# Nanobody mutations against a Moorena DUF4351 domain-containing protein

The target is a DUF4351 domain-containing protein from Moorena.

Target sequence: MPYVTSIERLARKEGIEEGILQNSRETLLEVLQVRFEDLPRELVDKINQIESVSVLKTLHRQGITIASLKEFQGWLDQLLSVEENRKLH

Starting nanobody, numbered sequentially along the chain: EVQLVESGGGLVQAGESLRLSCAASGSVLAILDVGWYRQPPGKQREGVAAIDIDGKIDYAESVKGRFAISKANAKNTVYLQMNSLRPEDTAVYYCKVKRRVLRYWGQGTQVTVSS

Here is the predicted structure of the unmutated complex.
């Protein structure tokens, strides 16, 4: 579907994509929880705002290898700033 | 950080109209995809109306011809005009915006349509 369709079709498609997104968020949070135990609410809320599977995959890889939760939070903020300011051209 | 505040909900009778407002702060609506969603009692949230950054508008089939979404960029506010309301339109209505990778939801406003 290369263009905008009726909102009902968009809602059904968005429902499938939301399921994929939610699983990606939960998987990332699980990795962070195993490694760092207590996660700040602000971090959890920020991860739940992410609507990009590719960004979540990048964070997942970083979450496996990063040395501390503080470093992860700094990296997260930097990545989101870059992605939110990315030009479409 | 984007913040959204919905208003304009209430109790109305079938056939009446309401206009919902969603005031945004922390970003400019002109560069965001915006939409209205609703959650009927005991059901999942569903899309109602959307307007993308290019100004393209889409509606759920169940509300076409009755609801109209619009933006007032000077007021950084998005509206949902709801006409010919039906009991089936009863729900908590949310506005949602998305920048490129981050989404934001409002707190919601209750709309109740009695028969």

All structures and binding outcomes here are computed predictions, not measurements.

## L102K

Binder L102, in CDR3, rests against target Q49, I50, L80 and E84. Replacing it with lysine is predicted to weaken binding sharply relative to the starting design, which remains the incumbent. The candidate has no reliable pose, perhaps because a charge sits poorly beside nonpolar target I50 and L80.

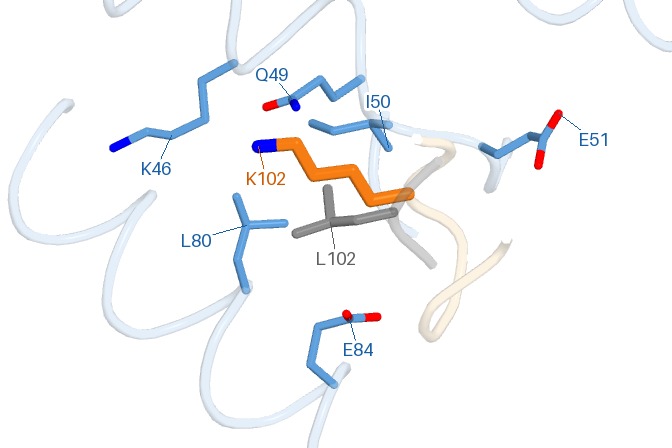
L102K overlaid on the incumbent's pose near target I50 and L80, with the old side chain gray, the new one orange and target residues blue. Each close-up shows one of several predicted models, with close polar atoms joined by dashes; only those that persist from model to model count as bonds in the text.

## R103T

In CDR3, binder R103 forms salt bridges with target E18 and E51, pairs with the backbone of Q49 and lies near the like charge of R25. Threonine is predicted to be very harmful, and no dependable pose emerges. Its branched side chain may fit this spot badly, but the cause is uncertain.

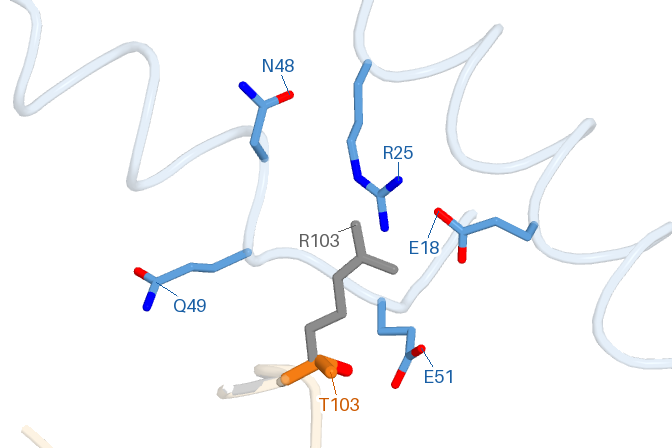
R103T overlaid on the incumbent's pose near target E18, R25, Q49 and E51.

## D52F and R99D

Binder D52, in CDR2, has no steady target contact, while CDR3 residue R99 hydrogen-bonds to target E84 and N85. Together the mutations are predicted to weaken binding greatly. The pose is unresolved. Aspartate could be repelled by target E84, although D52F may also contribute.

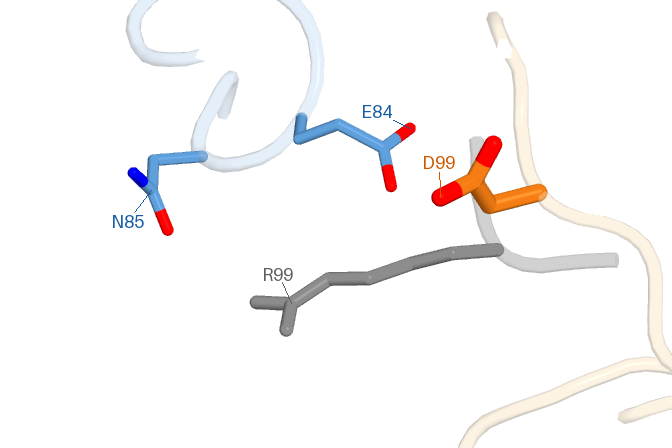
R99D overlaid on the incumbent's pose near target E84 and N85.

## D33W and I57L

Neither binder D33 in CDR1 nor I57 in CDR2 touches the target consistently. This pair is predicted to strengthen binding, and the candidate becomes the incumbent.

Binder W33 now lies against target I7 and L10, while L57 makes no steady contact. Binder Y37, D58 and Y59 gain contacts with target A11, S6 and T5, respectively, and R99 and R103 lose some packing. Covering a nonpolar helix face with a large ring plausibly explains the gain, though neither mutation is tested alone.

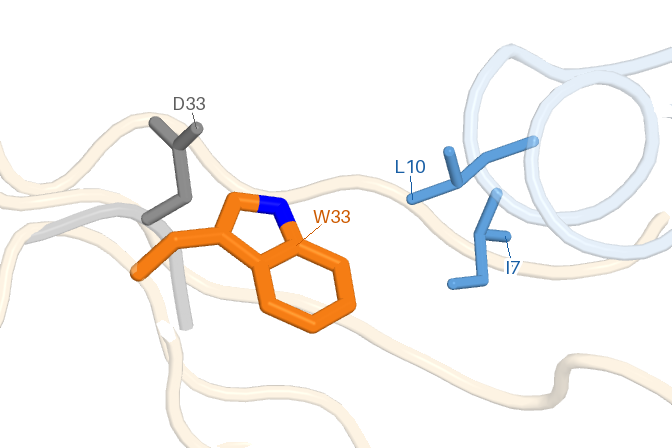
D33W beside target I7 and L10.

## V101R and L102F

In CDR3, binder V101 pairs with the backbone of target E51 and touches S52, E83 and E84. Its neighbor L102 sits against target I50 and L80. The double mutation is predicted to be strongly harmful and leaves the pose uncertain. Both replacements are larger and may crowd the site.

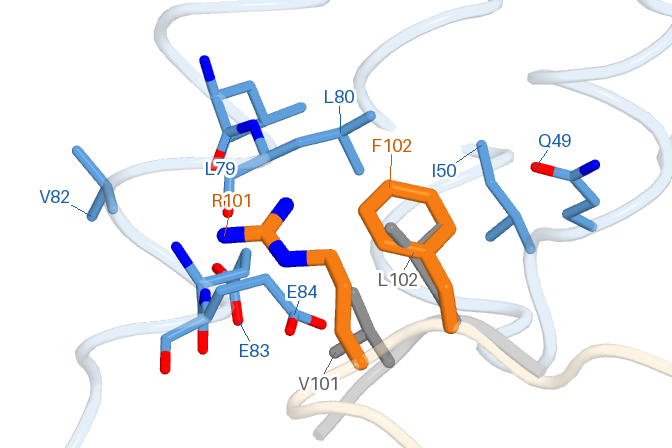
V101R and L102F overlaid on the incumbent's pose near target I50, L80, E83 and E84.

## V101T and L102F

The same two binder residues, which both contact target E84, now become threonine and phenylalanine. Binding is again predicted to weaken greatly, with no reliable pose. Because threonine is close to valine in size, suspicion falls on the phenylalanine, but the added hydroxyl could also be costly.

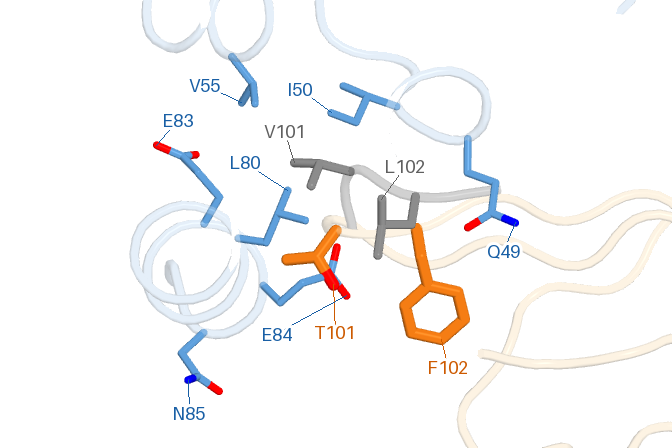
V101T and L102F overlaid on the incumbent's pose near target I50, V55, L80 and E84.

## R100H and Y104H

In CDR3, binder R100 hydrogen-bonds to target E84 and R86 and touches L88, while Y104 leans on target Q49. Two histidines are predicted to be harmful. The candidate cannot be placed with confidence. Histidine may lack the reach needed at binder position 100, but the two effects cannot be separated.

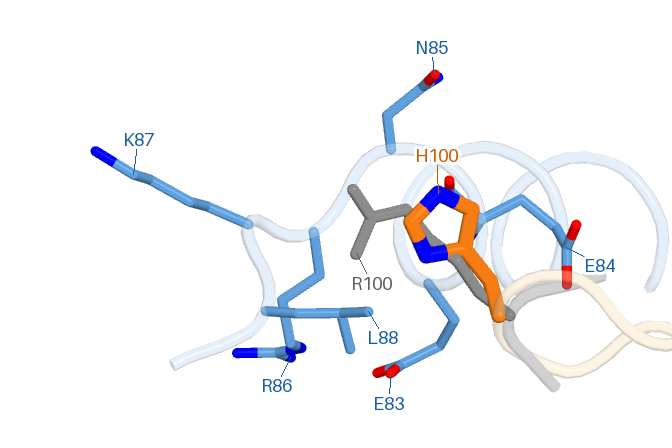
R100H overlaid on the incumbent's pose near target E84, R86 and L88.

## L32E and L102Y

Binder L32, in CDR1, has no stable contact, whereas L102 fills the space beside target Q49, I50, L80 and E84. These mutations are predicted to weaken binding severely, and the pose is unreliable. Tyrosine may be too bulky and polar for the leucine's site, though L32E could share the cost.

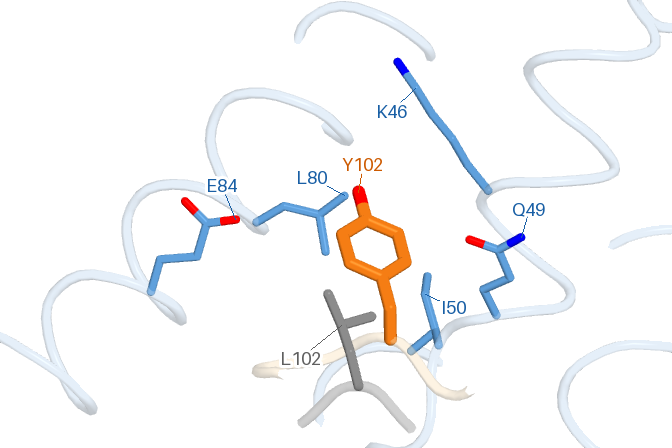
L102Y among target K46, Q49, I50, L80 and E84.

## R99Y

In the incumbent, binder R99 forms a salt bridge with target E84. Tyrosine here is predicted to be harmful. No trustworthy pose results, possibly because a neutral ring cannot replace arginine's attraction to this acidic region.

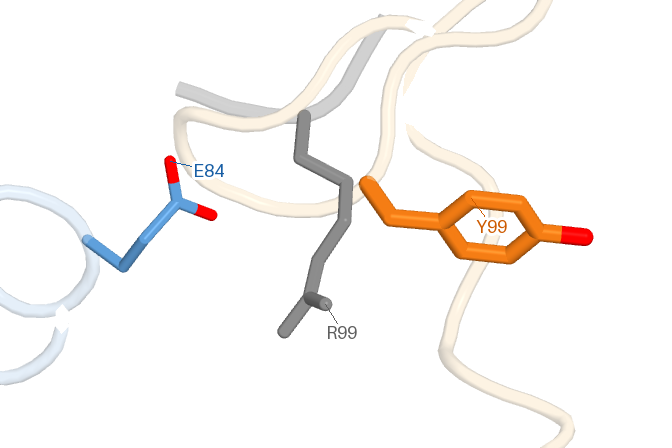
R99Y overlaid on the incumbent's pose beside target E84.

## R99K and R100Q

This candidate changes both binder R99, paired with target E84, and R100, which contacts target E84, R86 and L88. It is predicted to weaken binding.

Binder K99 has no steady contact, and Q100 only grazes target L80 and E84. Binder V101 loses its backbone pairing with target E51, although V101, L102 and W105 gain other contacts. The loop appears to shift, suggesting that keeping a positive charge at position 99 is not enough to hold it.

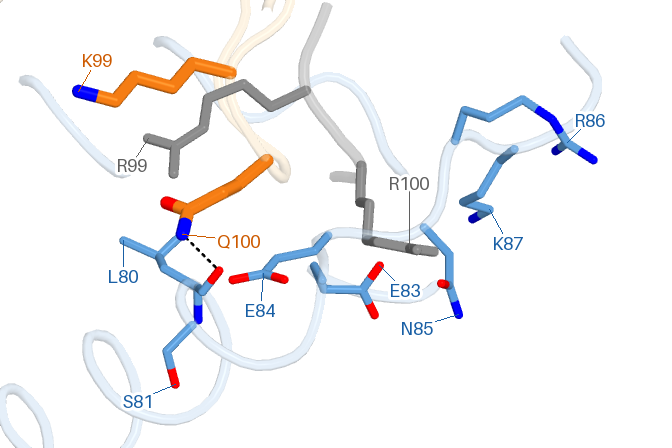
R99K and R100Q near target L80, E83, E84 and R86.

## D54R

Binder D54 lies in CDR2 without any steady target contact. Arginine is predicted to be helpful, making this candidate the new incumbent.

Binder R54 makes no steady contact either, and hydrogen bonds from binder D58 to target S6 and from binder R100 to target E84 are lost. The contacts do not explain the gain. Longer-range attraction to a target rich in acidic residues is one possibility.

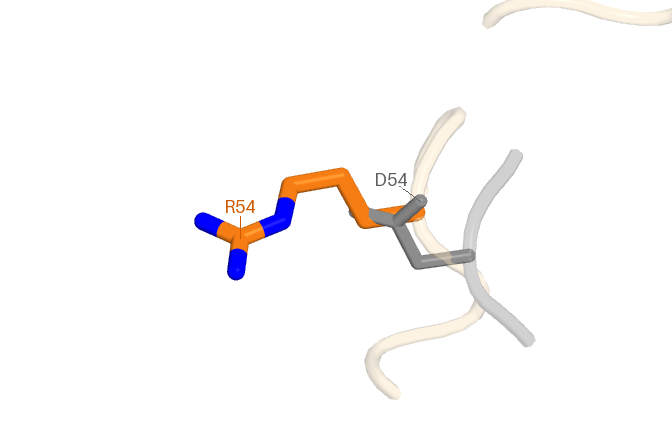
D54R, with no target residue close enough to be drawn.

## D58E and Y104Q

Binder D58, in CDR2, hydrogen-bonds to the backbone of target S6 and I7, and Y104 touches target Q49. The pair is predicted to be very harmful, leaving no credible pose. Glutamate's extra carbon may spoil a short-range fit at the start of the target helix, but Y104Q cannot be excluded as the cause.

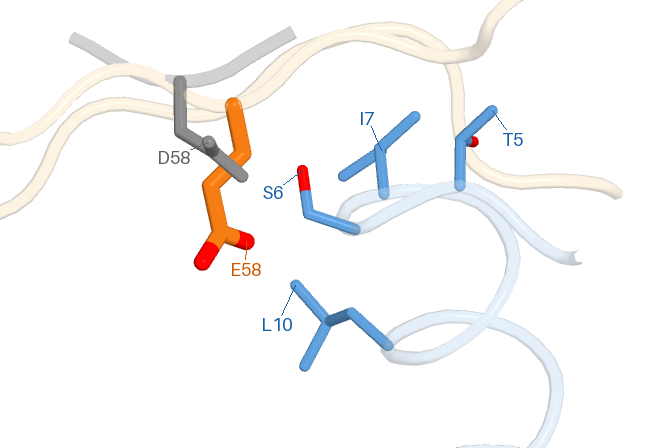
D58E near target T5, S6, I7 and L10.

## Y59D and R100Q

Binder Y59, in CDR2, bonds through its backbone to target T5. Binder R100 now forms a salt bridge with target E83 and touches E84 and K87. Changing both is predicted to weaken binding.

Binder D59 keeps the backbone bond. Q100 hydrogen-bonds to the backbones of target E83 and R86 but cannot form the salt bridge. Both mutations make the binder more negative, which may suit this target poorly.

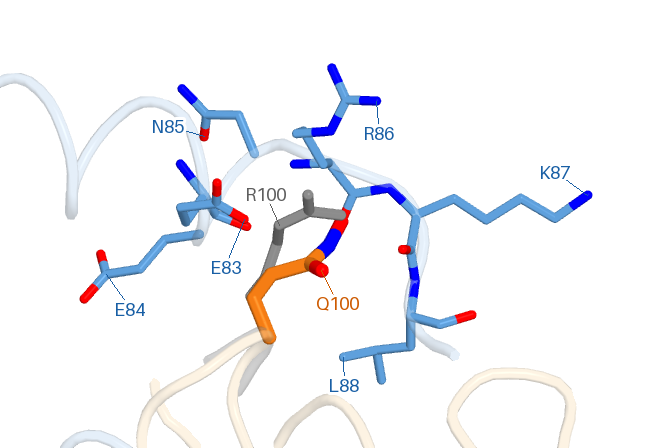
R100Q near target E83, E84, R86 and L88.

## K56N

Binder K56 is a CDR2 residue with no consistent target contact. Its replacement by asparagine is predicted to be strongly harmful.

Binder N56 also lacks steady contacts. Binder A50 loses its contact with target I7, while D58, R100 and V101 each gain one. These small shifts do not account for the large loss, though removing a positive charge may play a part.

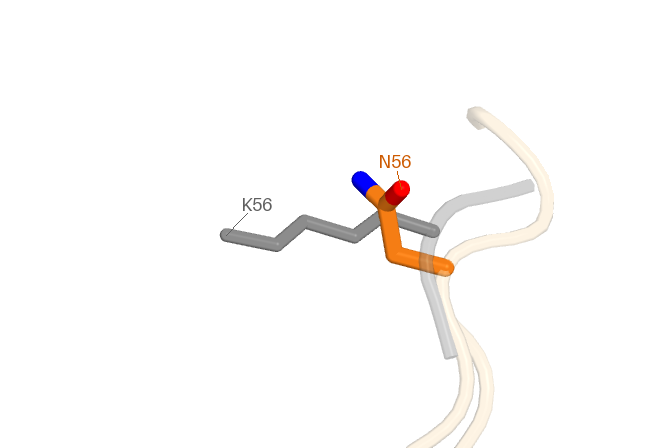
K56N, with no target residue near enough to be shown.

## R103A and Y104R

Binder R103 no longer shows its original salt bridges, but still bonds to the backbones of target N48 and Q49, touches E51 and lies near R25. Binder Y104 rests on target Q49. The combination is predicted to strengthen binding and becomes the incumbent.

Binder A103 keeps the backbone pairing with target Q49 and the contact with E51, while R104 takes over the packing on Q49. Binder R100 and V101 gain contacts with target E84 and E83, respectively, and binder E1 approaches the like charge of target D45. Moving the arginine along by one position may relieve repulsion from target R25 while preserving net charge. Neither mutation is isolated, and the contacts do not explain why alanine fares so differently from the earlier threonine.

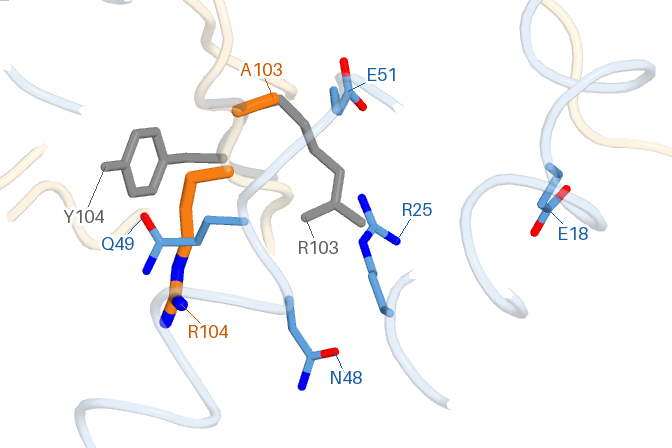
R103A and Y104R near target E18, R25, Q49 and E51.

## V101R

Binder V101, which sits against target S52, E83 and E84 and pairs with the backbone of E51, is now changed alone. Arginine is predicted to weaken binding drastically, and no reliable pose is found. Despite the surrounding glutamates, the site probably needs a compact side chain more than a complementary charge.

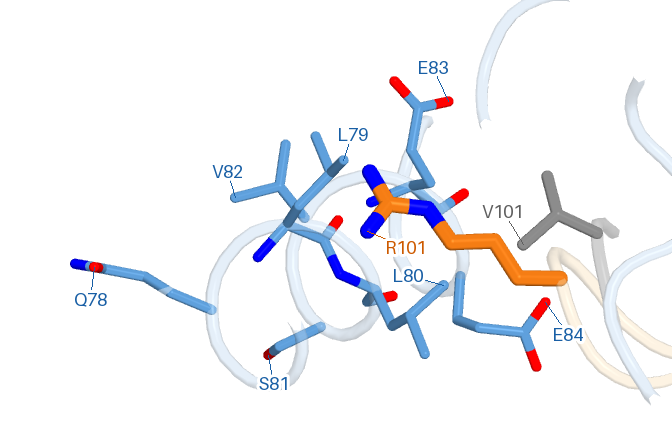
V101R overlaid on the incumbent's pose near target L80, E83 and E84.

## W33S and L102F

Binder W33 covers target I7 and L10, and L102 nestles against target I50 and L80. Mutating both is predicted to be highly harmful, with the pose left undetermined. Serine likely uncovers one nonpolar patch while phenylalanine crowds the other. Every candidate containing L102F fares much worse, but each carries a second mutation.

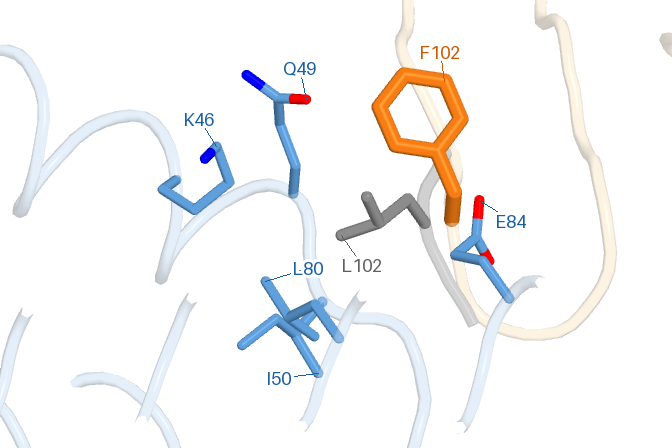
L102F overlaid on the incumbent's pose near target Q49, I50, L80 and E84.

## Final design and interface preferences

The best design carries D33W, D54R, I57L, R103A and Y104R. It is predicted to bind far more strongly than the start, with a confidently modelled interface.

Final sequence: EVQLVESGGGLVQAGESLRLSCAASGSVLAILWVGWYRQPPGKQREGVAAIDIRGKLDYAESVKGRFAISKANAKNTVYLQMNSLRPEDTAVYYCKVKRRVLARWGQGTQVTVSS

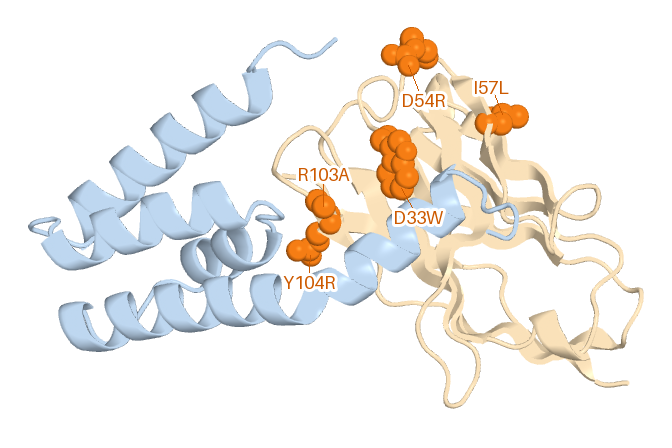
The final complex, with the target pale blue, the binder pale orange and side chains that differ from the start shown as orange spheres.

The predictions favor a binder that engages two regions. At the target's N-terminal helix, they favor a large nonpolar side chain at binder position 33 over target I7 and L10, and a short aspartate at 58 against the backbone of target S6 and I7. Binder Y37 and K96, never varied, meet target E14, and K96 also pairs with target E51.

In CDR3, they favor compact, nonpolar V101 and L102 between target Q49–S52 and L80–E84, with binder positions 101 and 103 maintaining backbone pairing. Arginines are preferred at binder 99 and 100, although R99 has no steady contact in the final model. Alanine at 103 is favored in combination with arginine at 104, and positive charge at 54 and 56 is favored without direct contact.

The predictions argue against bulky or charged replacements at binder 101 and 102, threonine at 103 and, more tentatively, changes that make the binder more negative.